Biochemist: This site on the DUF2383 domain-containing protein from Turicibacter puts greasy helical side chains beside acids and bases. How does a minibinder cover the first while accommodating the second?

Target: MENNQEIIKELNKFLKGTKMGVDTFKQYEEKAQTPELKQELNKIISIFKAHEEKTAAAIKKLGGEADDSIGITGELASMFEKIKDIFVDTDQEVLERAIKAVNMGKDQGTKVLQTCKDLKADPFIIDRLTEILNDYETTSKALNKLSK

Starting binder: NEELARVEKEFKRLAAELDAKFDEYIEIFAELVEILEEAEELDEETIEEIIEKLEALAELIKEIIVALKELAIRNALRRRLRREEARRRQ

Computed backbone of the complex, before any changes:
Amino acid sequence: MENNQEIIKELNKFLKGTKMGVDTFKQYEEKAQTPELKQELNKIISIFKAHEEKTAAAIKKLGGEADDSIGITGELASMFEKIKDIFVDTDQEVLERAIKAVNMGKDQGTKVLQTCKDLKADPFIIDRLTEILNDYETTSKALNKLSK
Amino acid sequence: NEELARVEKEFKRLAAELDAKFDEYIEIFAELVEILEEAEELDEETIEEIIEKLEALAELIKEIIVALKELAIRNALRRRLRREEARRRQ
């Protein structure tokens, strides 16, 4: 039983979550009304797309195949997000959802990092995930500054 | 405005309940998908598990519909109260 196969499986789970995050934040950007919030959400989308690329590259370096879709469960989650967006009227409400979503992504990433450490993943993988988690922390702080 | 604050608080509570029901639905749905993808043969025990998950999903969708209806009522009310509050500040 190869540890790399389990690590690839964990990284693909994280990759799907990152792709769902890109989709979710695109929906938040469409709802946002002020240019300042739209600009911040677009920065976050770009950061998450970079995470997507970094995670896919890590999977390929381990000899795995990176999943290129969010899957049927992810599509359902995207539909539920669209339904919830019907009830979002203000930038403060968009911001509250964005903060919660970043924190959920940070929690997921923390668990993936710990699992990869427990599986003794190559330091390259650990470093990449650590960089991604640092981005989540910076993003959370930026969003909280906007909420006042 | 105490009325607006009360309605906003109730709206937030109902929205959180809807969020939780969506999350539960997604979790059970993901488990069902996993069973179908990993099963090599559908024996009686596996079929019973599939049925139980389908029944749970059906119950959750009924609860989601109720929650959406309640949220829509509160949303209309809070939108009206927000407009009234905005006029008072002019």

Structural biologist: Initially, its first helix lies along target I72, L76 and F80, and both helices meet target F87. All structures and binding effects here are computed, with no measurements behind them. Each mutant is compared with the parent, the best binder so far.

Biochemist: What do the binder swaps A15M and L71Q do?

Structural biologist: The predicted effect is positive, so this becomes the parent. A15 had no steady contact, whereas methionine reaches from the first helix to target K84 and F87. Q71, on the second helix, touches F87 as leucine did. Added coverage may explain the gain, though neither swap is isolated.

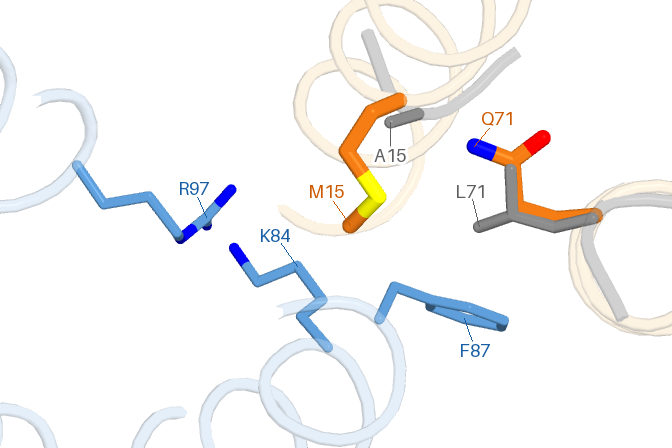
A15M and L71Q near target K84, F87 and R97, with old side chains gray, new ones orange and target residues blue. The close-ups each come from a single predicted structure, whose polar contacts are dashed; a bond that most other predictions lack is treated as absent in the text.

Biochemist: And F22M with E31K?

Structural biologist: This mutant is predicted to bind far worse. F22 rested against target F80 and K84, while E31 had no stable partner. No reliable bound arrangement emerges, so I cannot tell which swap is responsible.

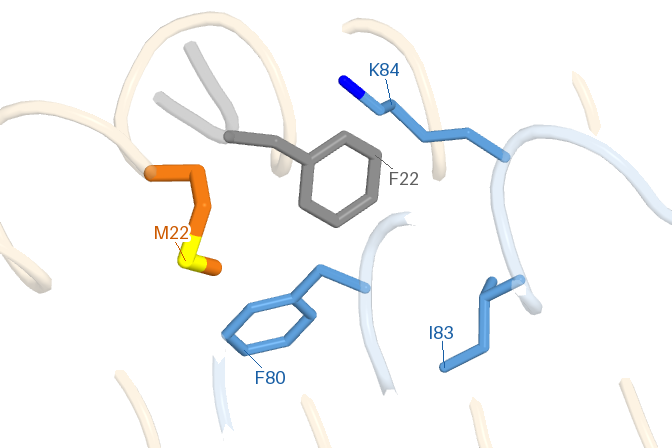
F22M beside target F80, I83 and K84.

Biochemist: How about F11Q, M15L, F29T and N75K?

Structural biologist: The predicted effect is strongly negative. Q11 only grazes target F87, which phenylalanine covered, and L15 trades that ring for target R97. T29 keeps target L76 but loses I72 and T73. K75 adds a salt bridge to target D89 and a hydrogen bond to the I86 backbone, apparently too little to offset the lost packing.

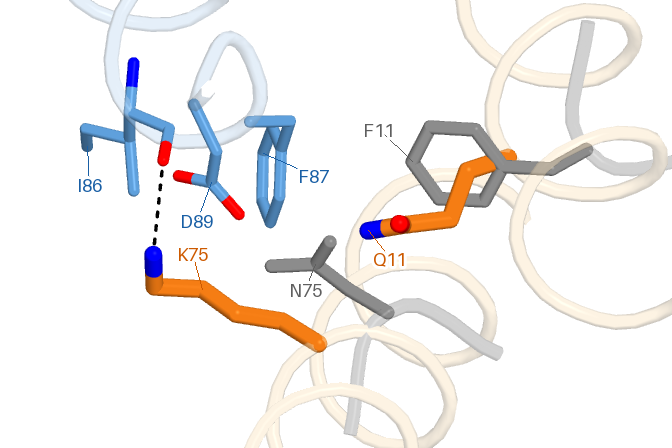
N75K and F11Q with target I86, F87 and D89.

Biochemist: What happens with F22R and A72L?

Structural biologist: It is predicted to bind much worse, with no trustworthy placement. Arginine would bring positive charge to where F22 met target F80 and K84, and leucine could crowd target F87, which A72 just brushed. Both explanations are conjecture.

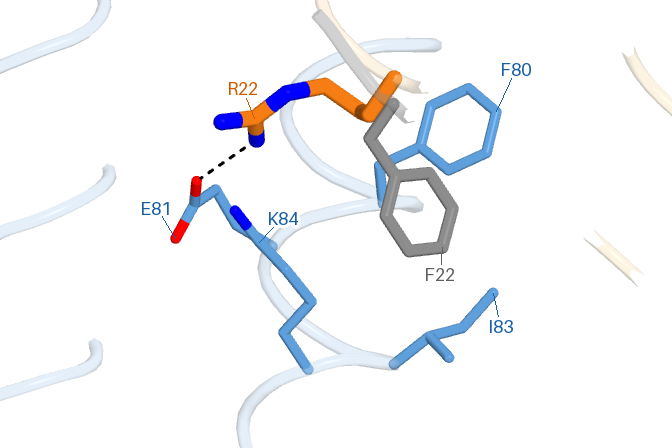
F22R near target F80, E81, I83 and K84.

Biochemist: Take F22D, I26Y and Q71K.

Structural biologist: The predicted effect is sharply negative, and the docking is uncertain. Aspartate is a poor chemical match for target F80, and tyrosine may not fit where I26 met target L76, A77 and F80. Lysine also puts a charge by target F87.

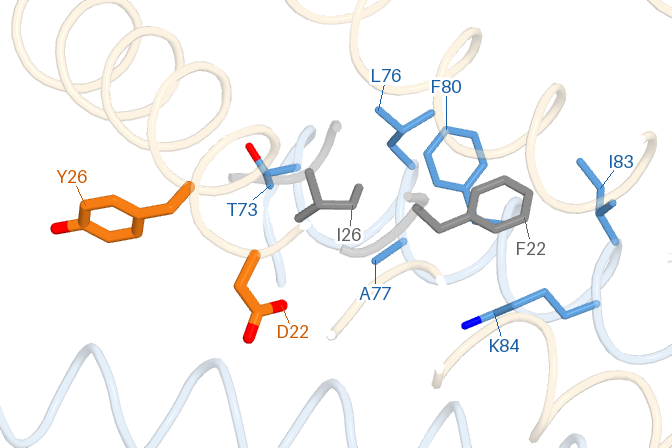
I26Y and F22D laid onto the parent's pose, with target L76, A77, F80 and K84.

Biochemist: What about K12N, D19N, V33D and L68E?

Structural biologist: This one is predicted to bind far worse and has no dependable pose. In the parent, K12 pairs with target E96, and D19 with target K84, R97 and K100. V33 covers target I72, and L68 covers I83 and F87. Neutralizing those charges while putting acids against greasy surface plausibly costs on both fronts.

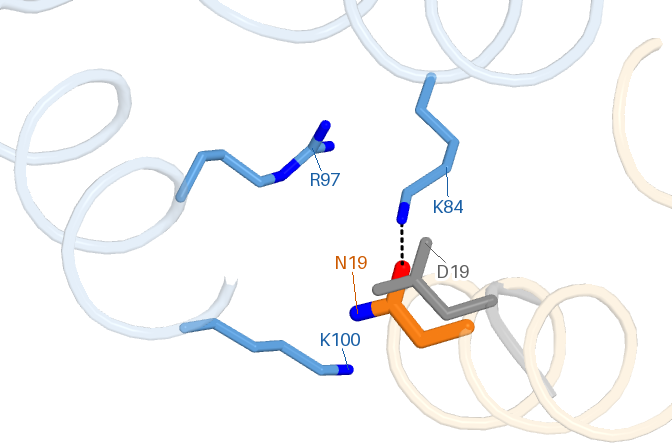
D19N with target K84, R97 and K100.

Biochemist: And F11S, K12R, E45D and N75L?

Structural biologist: The predicted effect is positive, and all four carry forward. Leucine replaces asparagine against target F87, probably a better match for an aromatic ring. S11 gives up its contact with that ring, R12 only skims target E96 where lysine made a salt bridge, and position 45 stays clear of the target. L75 is a plausible contributor, but it does not come alone.

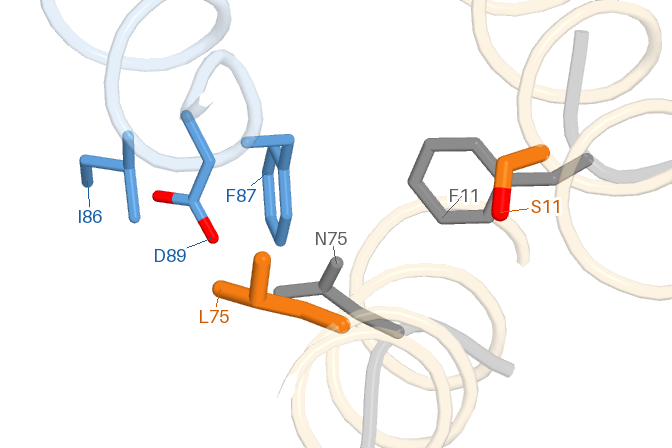
N75L and F11S near target I86, F87 and D89.

Biochemist: What does L75N do alongside R82Y?

Structural biologist: That mutant is predicted to bind worse. Asparagine still touches target F87, but with a polar amide. Y82, further along the second helix, keeps contact with target T90 and loses arginine's salt bridge to E93. Either change could account for the decline.

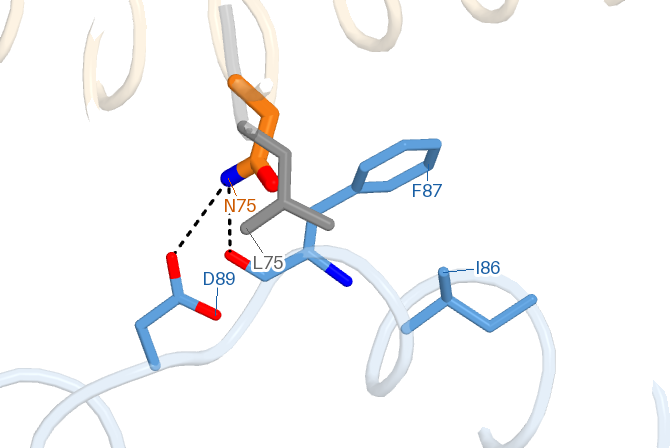
L75N beside target I86, F87 and D89.

Biochemist: How do D23P, F29I, A72V and R78V fare?

Structural biologist: Their predicted effect is negative. I29 retains only target L76, leaving I72 and T73. V78 loses arginine's hydrogen bond to the target F87 backbone and its salt bridge to E93. V72 gains packing against F87, while proline at 23, formerly a marginal contact, may strain the first helix.

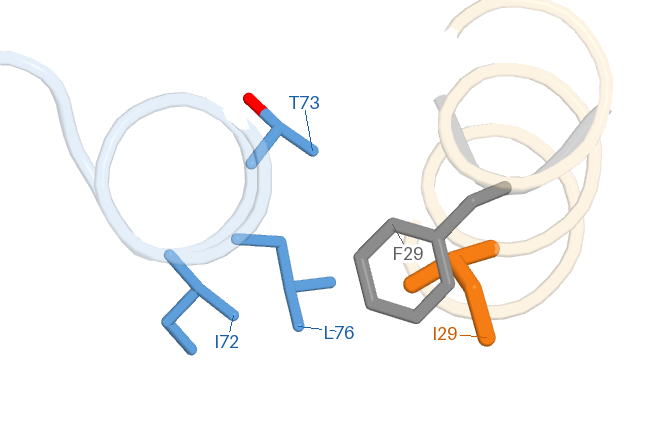
F29I with target I72, T73 and L76.

Biochemist: And M15R with F22L?

Structural biologist: The pair is predicted to bind worse. M15 lay against target K84 and R97. Arginine reaches target F87 and pairs with E93, but sits near the like charge of R97, and binder D19 loses its bridges to target K84 and K100. L22 keeps phenylalanine's partners, so I suspect the disturbed charge network.

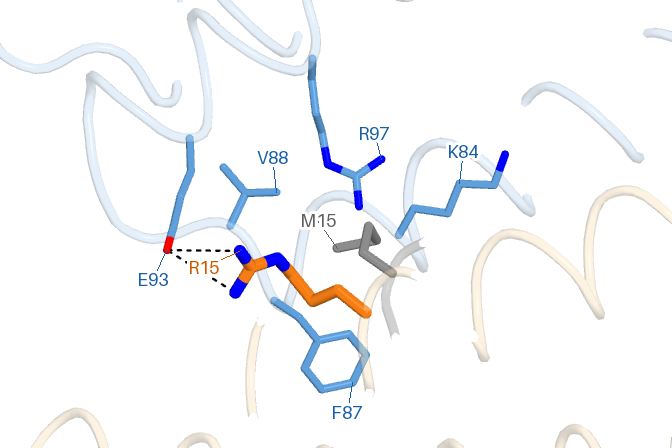
M15R among target K84, F87, E93 and R97.

Biochemist: What about A16D, F22M and D23G?

Structural biologist: The predicted effect is positive, making this the parent. D16 forms a salt bridge to target K100, where alanine had no steady contact. M22 preserves the packing against target F80 and K84, and G23 drops a faint contact with target M104. The new charge pair may help. Methionine is evidently tolerated here, so its earlier poor showing may reflect E31K or the different parent.

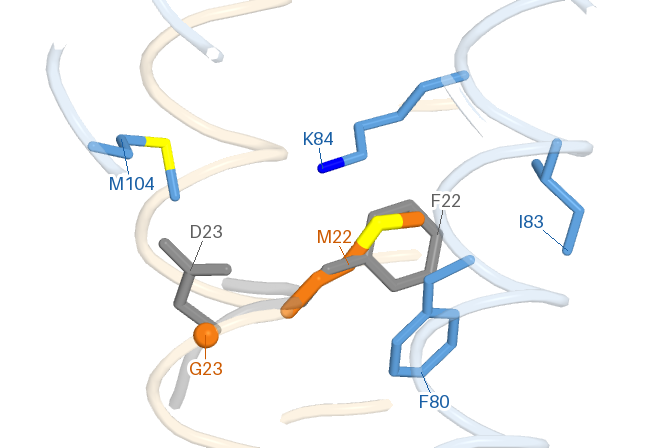
F22M and D23G near target F80, I83, K84 and M104.

Biochemist: Consider R12Y, A30Y and I64Y.

Structural biologist: They are predicted to make binding much worse, leaving no credible pose. In this parent R12 bridges to target E96, which tyrosine cannot do. A30 and I64 lightly touch target T73 and F80 respectively, and those margins may lack room for rings.

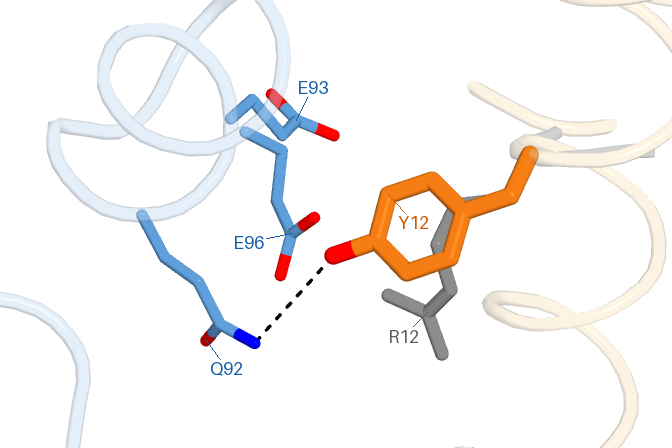
R12Y with target Q92, E93 and E96.

Biochemist: And D19E with I26Q?

Structural biologist: Here the predicted effect is negative, although most contacts persist. E19 still bridges to target K84, R97 and K100, but loses aspartate's packing against K100. Q26 still meets target L76, A77 and F80. The contacts explain little, though burying an amide on that nonpolar patch could be costly.

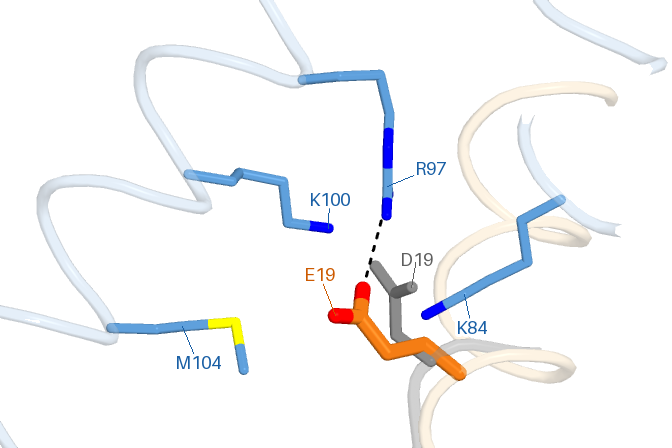
D19E with target K84, R97, K100 and M104.

Biochemist: What comes of D16N, I64M, L75D and R78A?

Structural biologist: The mutant is predicted to bind far worse. N16 loses the bridge to target K100, and A78 abandons target E93 and the F87 backbone. D75 stays against F87 but loses leucine's contact with target I86 and puts negative charge near D89. M64 packs better against target F80, seemingly without compensating.

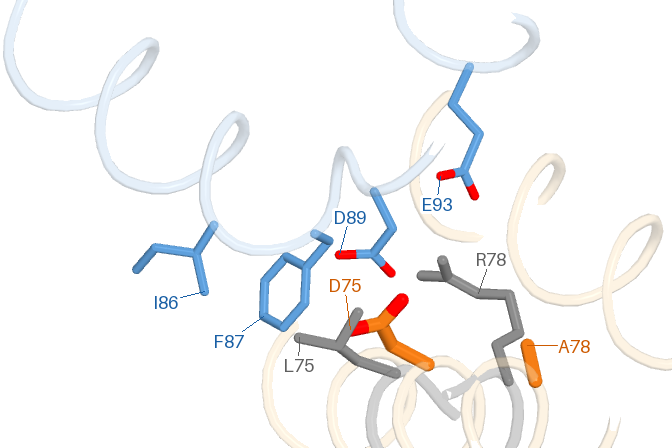
L75D and R78A near target I86, F87, D89 and E93.

Biochemist: How about I26V, I47V and E70Q?

Structural biologist: The predicted effect is neutral, so the parent stays. Valine keeps isoleucine's contacts with target L76, A77 and F80, suggesting that a slightly smaller nonpolar group suffices. Positions 47 and 70, on the second helix, have no steady target contact before or after.

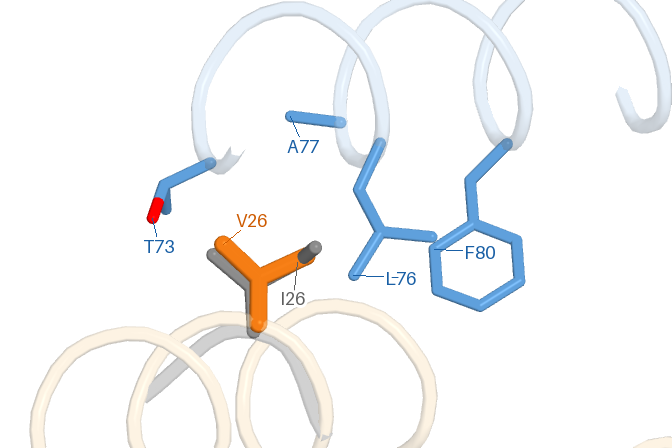
I26V with target T73, L76, A77 and F80.

Biochemist: And D19Q, Y25F and F29N?

Structural biologist: Their predicted effect is strongly negative. Q19 loses the salt bridges to target K84, R97 and K100. N29 hydrogen-bonds to target T73 and keeps L76, but no longer reaches I72. F25 meets target L76 and F80 as tyrosine did, so the other swaps are likelier causes.

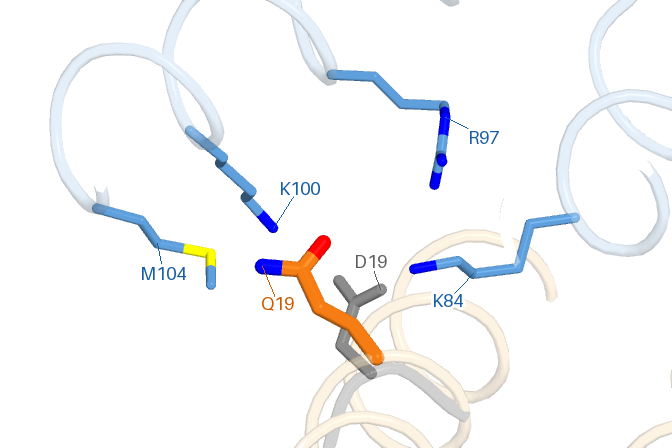
D19Q near target K84, R97, K100 and M104.

Biochemist: Which binder comes out best overall?

Structural biologist: The one carrying F11S, K12R, A15M, A16D, F22M, D23G, E45D, L71Q and N75L. It is predicted to bind far better than the start, with a confidently modelled interface.

Final binder: NEELARVEKESRRLMDELDAKMGEYIEIFAELVEILEEAEELDEDTIEEIIEKLEALAELIKEIIVALKEQAIRLALRRRLRREEARRRQ

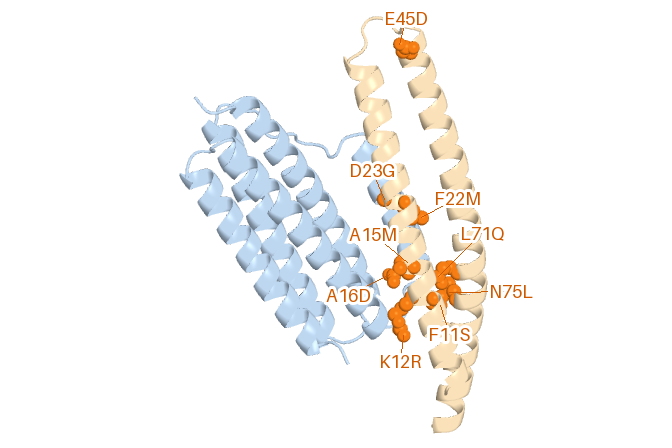
The whole final complex, with the target pale blue, the binder pale orange and side chains that differ from the start as orange spheres.

Biochemist: So what does this target want?

Structural biologist: The predictions favor nonpolar coverage of target I72, L76 and F80 by the first helix: methionine or phenylalanine at binder position 22, an aromatic at 25, isoleucine or valine at 26, phenylalanine at 29 and valine at 33. On the second helix, they favor leucines at 68 and 75 around target I83, I86 and F87.

Beside that surface, they favor aspartates at 16 and 19 facing the target's basic cluster of K84, R97 and K100, with uncharged M15 alongside. Binder R12, R78, R79 and R82 complement target E96, E93 and D89.

Because the swaps come in groups, individual preferences remain inferences. The predictions argue against charged or polar groups at 22, 26, 33, 68 and 75, shrinking F29, neutralizing D19, removing R78, and placing bulky rings at 30 and 64.